# A nanobody against a MobA-like NTP transferase domain

The site on this MobA-like NTP transferase domain-containing protein posed a problem of mixed chemistry. Helical leucines, isoleucines and a valine lay among glutamates, beside a strand carrying an arginine and a serine. A binder had to cover the nonpolar surface without leaving nearby charges stranded. All structures here were modeled, and every effect on binding is a prediction drawn from them.

Target sequence: MDDYASHSPLVGASRGFENSSGEYTLLLPCDTPFLSAEILLLLMELCVNRDAAVPRWPNDYIEPLQAVYRTRAALAASKKALNEGRMDMRSMIGNLKRVRYVSTIVLREIDPELRTFFNVNTPADLKMAELILEKER

Starting nanobody: DVQLVESGGGVVQPGGSLRLSCVASGYPVGDLLMGWYRQAPGKEREKVAHITVGDRTKYADSAKGRFTISRDESKNTVYLQMNSLRPEDTAAYYCRAGYYDIDPFYWGQGTLVTVSS

This is the structural model for those sequences.
């Protein structure tokens, strides 16, 4: 995928919400080789009757691209942020009302390795991903 | 903040059964990550089972096929049904609640289970 979305995730997310027919939309990053179905299912359950369920680390970093959003609310919030000249996912989330931030400390109880958040961005990340896959065999 | 009170521990012969109860107050158990943990003398506390908001359960290998975690939202209570008990199941058993959107876990006081012949 070579488009503007790889440099501006909010634009890509807004397009995704616009093209989604479900009440909820699950965003997934494209560079995450170890996605956890168990965590994704939990995030979907935690988003029921909310505008979003977004993983949050103890240092307040969030995982907005591995999160569940109520499609209509997120589309409106993303368009508002873009119309205001904001290009970041936090700005969209700031326009939502019923956001559940899901603690990664609690998620670690479900998936102790939290590999679902491992990204492959560098050659070292790729080497680490290969080592992890070899040990899982 | 949720408060947890365990009960149902006791002395039982090998092969016997016990049902532990964890009564919660202050927050609905259906909205929490609820779990049972145990700590034998001189050992580290270990997870036995958990149940999530979506009723998905997970068990330690030592518990699979013998123990069942469940909850009754009308009584705000979580249970651990323990069958085919073995001497190595002897431990203090603790109920733990986790809020999905805050960091601290909340523990009960524990209930003692002794399996001896």
């Amino acid at each position: 995928m070579d488009d503007y979305a790889s440099h501006s995730p909010l634009v890509g997310a807004s397009r995704g919400f616009e093209n989604s027919s479900g009440e909820y939309t699950l965003l997934l990053p494209c560079d995450t080789p170890f996605l956890s179905a168990e965590i994704l299912l939990l995030l979907m359950e935690l988003c029921v009757n909310r505008d979003a369920a977004v993983p949050r680390w103890p240092n307040d970093y969030i995982e907005p691209l591995q999160a569940v959003y109520r499609t209509r609310a997120a589309l409106a919030a993303s368009k508002k942020a873009l119309n205001e000249g904001r290009m970041d996912m936090r700005s969209m989330i700031g326009n939502l009302k019923r956001v559940r931030y899901v603690s990664t400390i609690v998620l670690r109880e479900i998936d102790p390795e939290l590999r679902t958040f491992f990204n492959v961005n560098t050659p070292a990340d790729l080497k680490m991903a290969e080592l992890i896959l070899e040990k899982e065999r | 903040d949720v408060q947890l009170v365990e009960s149902g521990g006791g002395v039982v012969q090998p092969g016997g059964s016990l049902r532990l109860s964890c009564v919660a107050s202050g927050y609905p158990v259906g909205d929490l990550l609820m779990g049972w943990y145990r700590q034998a003398p001189g050992k580290e506390r270990e997870k036995v089972a958990h149940i999530t908001v979506g009723d998905r359960t997970k068990y330690a290998d030592s518990a699979k096929g013998r123990f069942t975690i469940s909850r009754d939202e009308s009584k705000n209570t979580v249970y651990l049904q323990m069958n085919s008990l073995r001497p190595e199941d002897t431990a203090a058993y603790y109920c733990r609640a986790g809020y999905y959107d805050i960091d601290p876990f909340y523990w009960g006081q524990g209930t003692l289970v002794t399996v001896s012949s």

Residues are numbered sequentially along each chain, not by an antibody scheme. Edits were always made to the nanobody. Each candidate was built from and compared with the reference, the best design up to that point.

## The CDR3 anchor and the CDR2 flank

The first candidate combined Leu33 to His in CDR1 with Tyr100 to Met in CDR3. Leu33 had rested on target Val106 and Glu109. Tyr100 had covered target Leu42, Leu46 and Val106, with a backbone-to-backbone hydrogen bond to target Ser103. The pair was predicted to weaken binding greatly. No reliable pose emerged, and either edit could have disrupted the nonpolar packing.

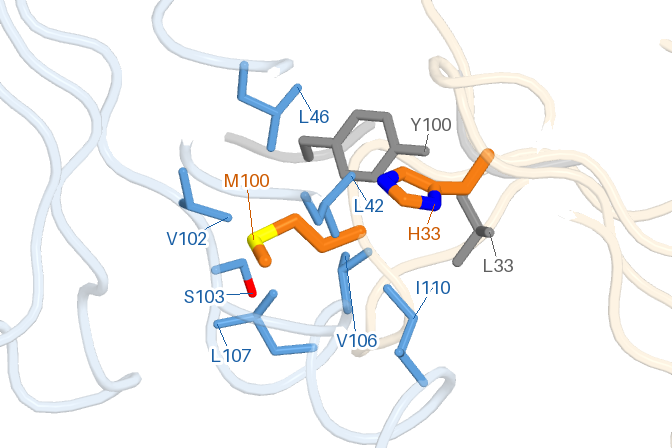
Tyr100 to Met and Leu33 to His, laid onto the earlier pose near target Leu42, Leu46, Val106 and Ile110, with old side chains gray, new ones orange and target residues blue. Only one of the repeated predictions is pictured each time, with dashes for its possible hydrogen bonds; some don't hold up in repeat predictions, and the text doesn't count them.

Tyr100 to His was then tried alone, placing a different ring at the same nonpolar patch. This candidate was expected to be a far weaker binder. It could not be placed on the target with confidence, which suggested that a smaller, more polar ring could not stand in for tyrosine.

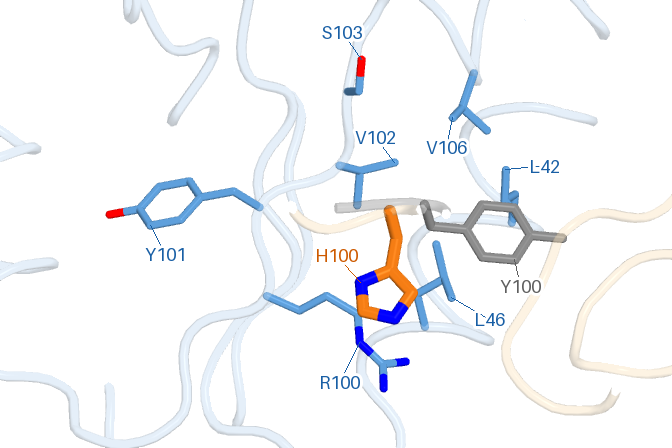
Tyr100 to His, with target Leu42, Leu46, Ser103 and Val106.

Val53 to Ile in CDR2 came with Ile102 to Glu in CDR3. Val53 had touched target Leu46, while Ile102 only grazed target Ser103 and Val106. Together they were predicted to strengthen binding, and both entered the reference. The contact partners stayed the same. Isoleucine may have fitted more snugly against Leu46, and glutamate may have suited a largely exposed position, but neither was tested alone.

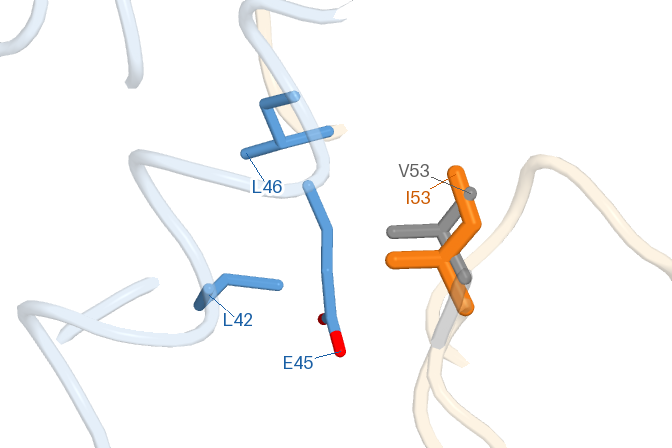
Val53 to Ile, with target Leu42, Glu45 and Leu46.

The next candidate carried His50 to Ala and Lys58 to Ile in CDR2. His50 had lain against target Ile110. Lys58 had formed a salt bridge with target Glu38 and a hydrogen bond to the Ile110 backbone. A weaker binder was expected. Ala50 had no lasting contact, and Ile58 simply leaned on Ile110. A new hydrogen bond from the binder's Gly54 backbone to target Glu45 apparently could not offset the losses.

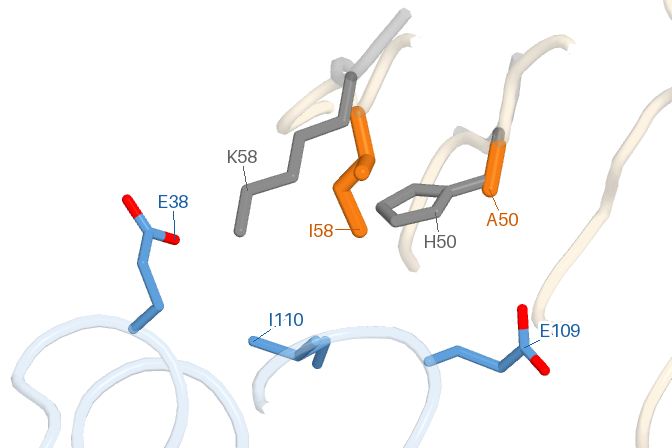
Lys58 to Ile and His50 to Ala, with target Glu38, Glu109 and Ile110.

Tyr100 to Val put a small, branched side chain where the ring had met target Leu42, Leu46 and Val106. The edit was predicted to weaken binding severely, and it left no dependable pose. Nonpolar character alone seemed insufficient, probably because valine could not span the patch.

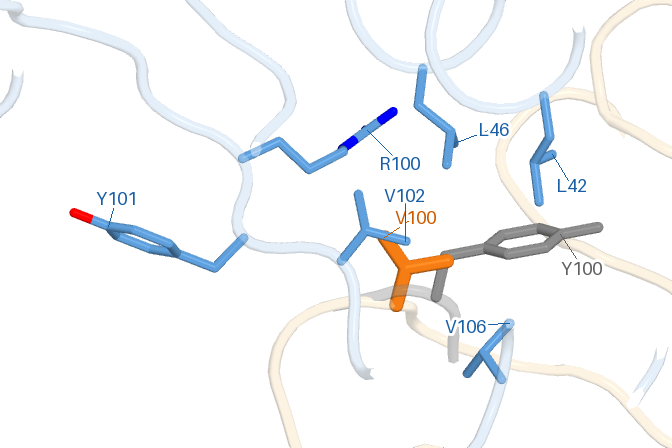
Tyr100 to Val, with target Leu42, Leu46 and Val106.

## The CDR3 base and the edges of the site

Phe105 to Leu changed a CDR3 residue that had packed against target Ile105, Val106 and Glu109. It was predicted to strengthen binding and was carried forward. Leu105 kept Ile105 and Glu109. Elsewhere, binder Leu33 reached target Ile110, His50 hydrogen-bonded to target Glu38, and Asp101 met target Arg100. Binder Lys47 lost its salt bridge to Glu109, and Lys58 its bond to the Ile110 backbone. The smaller side chain may have let the whole nanobody settle differently.

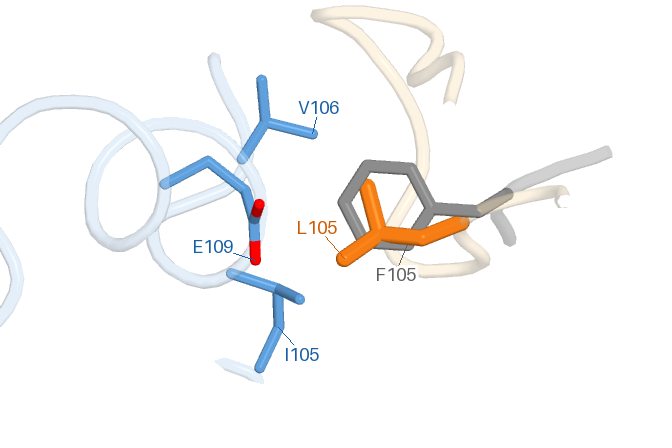
Phe105 to Leu, with target Ile105, Val106 and Glu109.

His50 to Ser was paired with Tyr100 to Thr. His50 had been touching target Glu38 and Ile110, and Tyr100 still occupied its patch around target Leu42. The result was expected to be a much weaker binder. No credible pose was found. Loss of the tyrosine could have been enough, judging from the single edits there, so the serine's share was unknown.

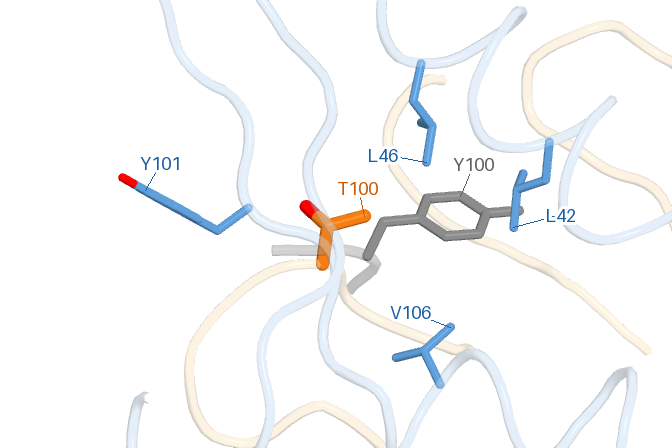
Tyr100 to Thr, with target Leu42, Leu46, Tyr101 and Val106.

Asp101 to Leu and Asp103 to Gly replaced two CDR3 carboxylates. Asp101 had formed a salt bridge with target Arg100, while Asp103 hydrogen-bonded to target Ser103 and touched target Ile105. These edits were predicted to weaken binding. Leu101 still lay against Arg100 but could not pair with its charge, and Gly103 made no persistent contact. Both polar losses plausibly contributed.

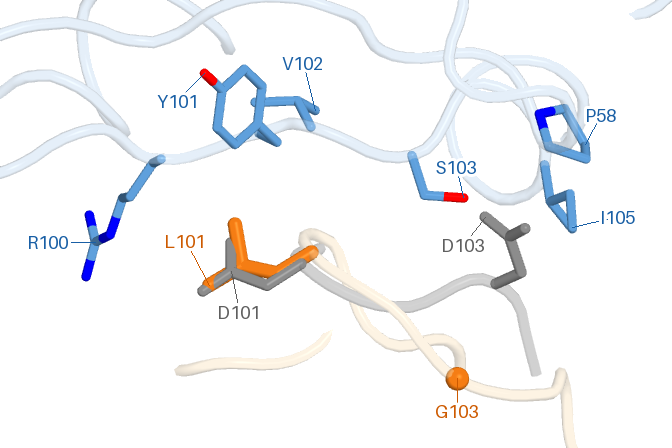
Asp101 to Leu and Asp103 to Gly, with target Arg100, Ser103 and Ile105.

Arg56 to Leu in CDR2 accompanied Gly98 to Leu in CDR3. Arg56 had touched target Leu41 and paired with target Glu45, whereas Gly98 had no regular partner. This candidate was expected to be a weaker binder. Leu56 kept only Leu41. Leu98 reached target Val106 and Glu109, and binder Lys47 regained its salt bridge, but binder Thr52, Asp101 and Leu105 lost packing contacts. Bulk at position 98 may have displaced its neighbors, though the missing arginine could also have mattered.

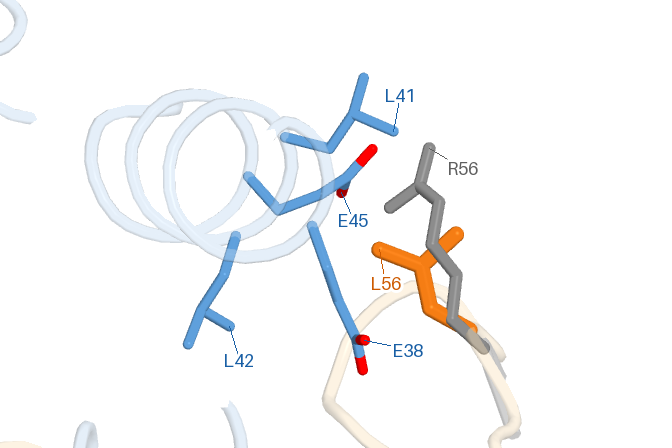
Arg56 to Leu, with target Glu38, Leu41, Leu42 and Glu45.

Asp31 to Ile in CDR1 was combined with Lys58 to Asn. Asp31 had no lasting contact, and Lys58 by then only brushed target Glu38. The combination was predicted to strengthen binding, so the reference took on both edits. Asn58 hydrogen-bonded to Glu38, binder Leu105 picked up target Val106, and Ile31 stayed off the target. A short amide may have held the glutamate more steadily than a flexible lysine, although an indirect effect of Ile31 could not be excluded.

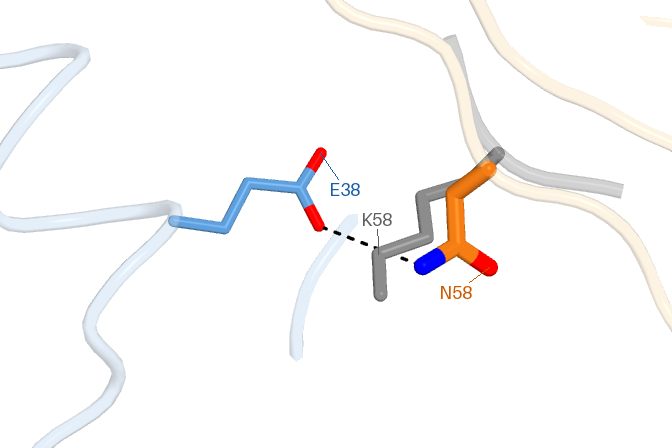
Lys58 to Asn, with target Glu38.

## CDR3 along the target strand

Tyr99 to Gly came with Asp103 to Thr. Tyr99 had only skimmed target Arg100 and Val106, while Asp103 engaged target Ser103 and Ile105. A far weaker binder was expected. Gly99 just grazed Val106, Thr103 held no contact, and binder Thr52 left target Ile110. Besides the lost hydrogen bond, glycine may have made the loop too flexible.

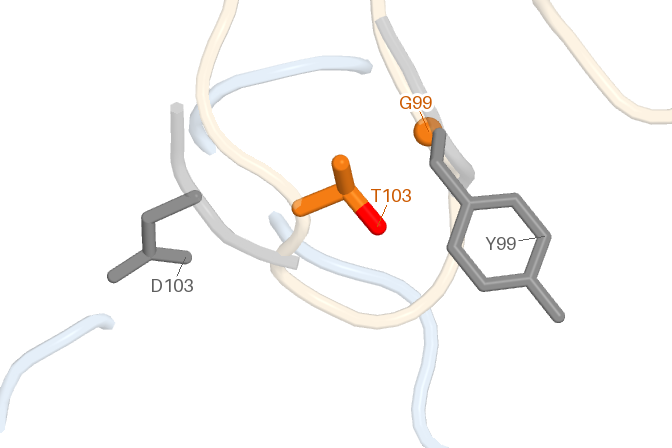
Asp103 to Thr and Tyr99 to Gly, with the old binder laid onto the new pose and no target residue near enough to draw.

Another candidate joined Tyr99 to Phe with Asp101 to Arg, changing that marginal ring and the salt-bridge partner of target Arg100. It was predicted to weaken binding sharply. Binder Arg101 merely brushed target Tyr101 and Ser103, and Phe99 scarcely met target Val106, though binder His50 gained packing on target Glu38. Repulsion between the arginines was a likely cause, but the missing tyrosine hydroxyl was not assessed separately.

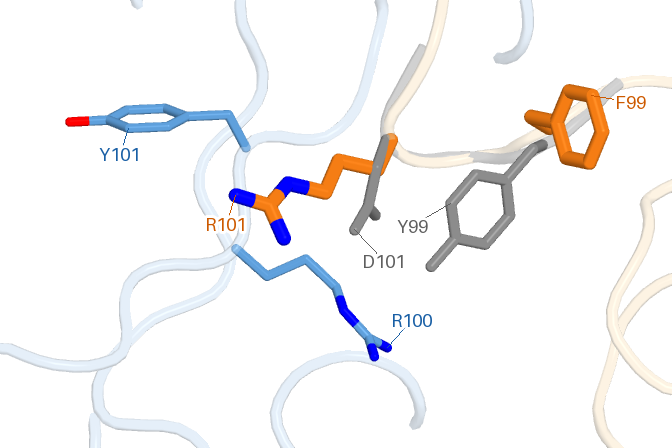
Asp101 to Arg and Tyr99 to Phe, with target Arg100 and Tyr101.

Asp103 to Glu lengthened the side chain that met target Ser103 and Ile105 while keeping its charge. On its own, it was predicted to weaken binding. Glu103 held neither contact, although binder Tyr99 gained a hydrogen bond to target Arg100. The position appeared to depend on aspartate's exact reach as well as its chemistry.

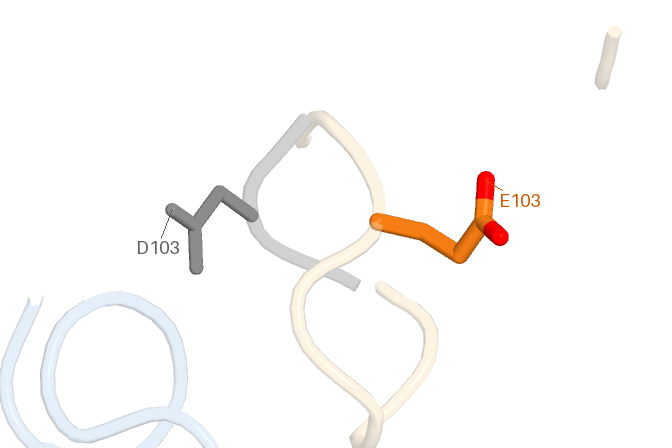
Asp103 to Glu, with the old binder laid onto the new pose and no target residue within drawing range.

## Around target Glu109 and Ile110

Arg96 to Asn altered the CDR3 residue that lay along target Glu109 and formed a salt bridge with it. This candidate was expected to be a far weaker binder. Its placement on the target was uncertain. Short, neutral asparagine probably supplied neither the packing nor the countercharge.

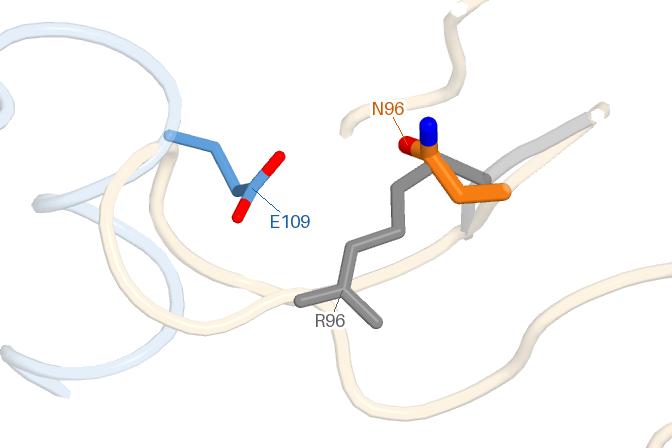
Arg96 to Asn, laid onto the earlier pose beside target Glu109.

Leu33 to Ile was tried together with Asp103 to Glu. Leu33 had covered target Val106, Glu109 and Ile110, and Asp103 had met target Ser103 and Ile105. The pair was predicted to weaken binding. Ile33 kept leucine's partners, but binder Thr52 slipped off Ile110, and Glu103 touched Ile105 without bonding to Ser103. The glutamate had already been unfavorable alone, so little could be concluded about isoleucine.

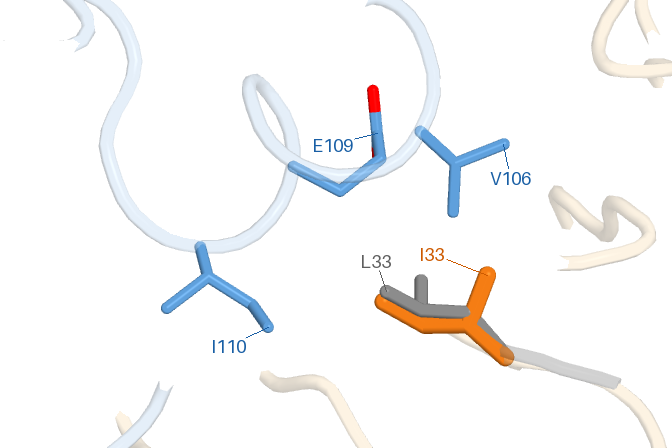
Leu33 to Ile, with target Val106, Glu109 and Ile110.

His50 to Gln and Asp103 to Asn introduced amides. His50 had linked target Glu38 and Ile110, while Asp103 held target Ser103 and Ile105. A much weaker binder was expected. Gln50 bonded to the backbone of target Glu109 instead, Asn103 had no stable contact, and binder Thr52 lost Ile110. Hydrogen-bonding ability alone apparently did not preserve the original partners at either position.

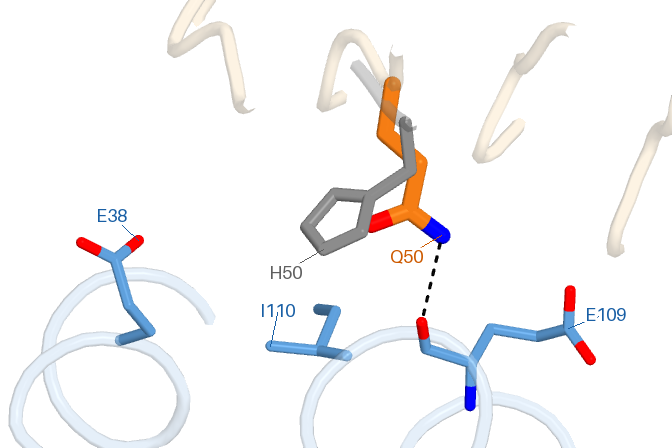
His50 to Gln, with target Glu38, Glu109 and Ile110.

Arg96 to Leu with Leu105 to Arg exchanged two side chains. Arg96 had paired with target Glu109, and Leu105 had packed against target Ile105, Val106 and Glu109. The swap was predicted to weaken binding. Leu96 still touched Glu109, while Arg105 took over the salt bridge and kept Ile105 but not Val106. Retaining a countercharge may explain why this was less damaging than asparagine at position 96.

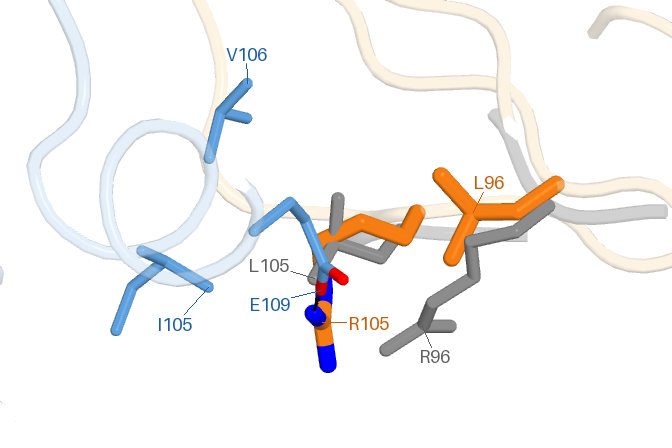
Leu105 to Arg and Arg96 to Leu, with target Ile105, Val106 and Glu109.

Arg56 to Ser was combined with Gly98 to Arg. Arg56 had rested on target Leu41, and Gly98 had hardly touched target Val106. These edits were predicted to weaken binding greatly. Ser56 hydrogen-bonded to target Glu38, and Arg98 met Val106 and formed a salt bridge with target Glu109. However, binder Leu33 lost Val106 and Ile110, and framework Tyr37 lost its hydrogen bond to Glu109. Crowding at position 98 was again plausible, though never separated from the change at 56.

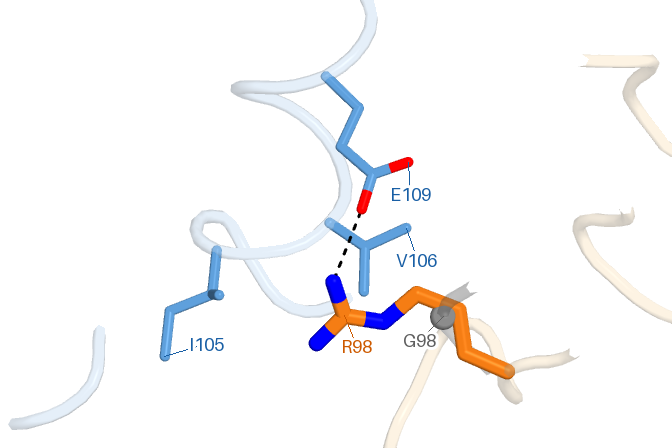
Gly98 to Arg, with target Ile105, Val106 and Glu109.

## What this target wants from a binder

The best design carried Asp31 to Ile, Val53 to Ile, Lys58 to Asn, Ile102 to Glu and Phe105 to Leu. It was expected to be a far stronger binder than the starting nanobody, and its interface was modeled with confidence.

Final nanobody: DVQLVESGGGVVQPGGSLRLSCVASGYPVGILLMGWYRQAPGKEREKVAHITIGDRTNYADSAKGRFTISRDESKNTVYLQMNSLRPEDTAAYYCRAGYYDEDPLYWGQGTLVTVSS

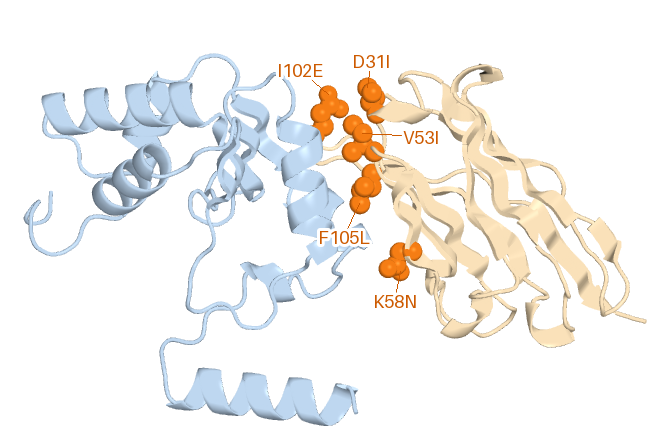
The final complex, with the target pale blue, the binder pale orange and side chains that differ from the start shown as orange spheres.

The predictions favored a large aromatic anchor, binder Tyr100, across target Leu42, Leu46 and Val106, with its backbone bonded to target Ser103. Aliphatic side chains suited the surrounding surface: binder Leu33 and Leu105 on the helix bearing Val106, and Ile53 against Leu46. Leucine was preferred to phenylalanine at binder position 105.

They also favored well-placed partners for the target's polar groups. Glu109 was held by binder Arg96 and Tyr37, with framework Lys47 at its backbone. Glu38 accepted hydrogen bonds from binder His50 and Asn58. Along the strand, binder Asp101 paired with target Arg100, and the short Asp103 reached target Ser103.

The models argued against smaller residues at binder position 100, removing the charge at 96, and even conservative replacement of Asp103. With less certainty, because those edits came in pairs, they disfavored a positive charge at 101, bulk at 98, and replacing His50 or Arg56. New contacts tended not to pay off when they came at the cost of established ones.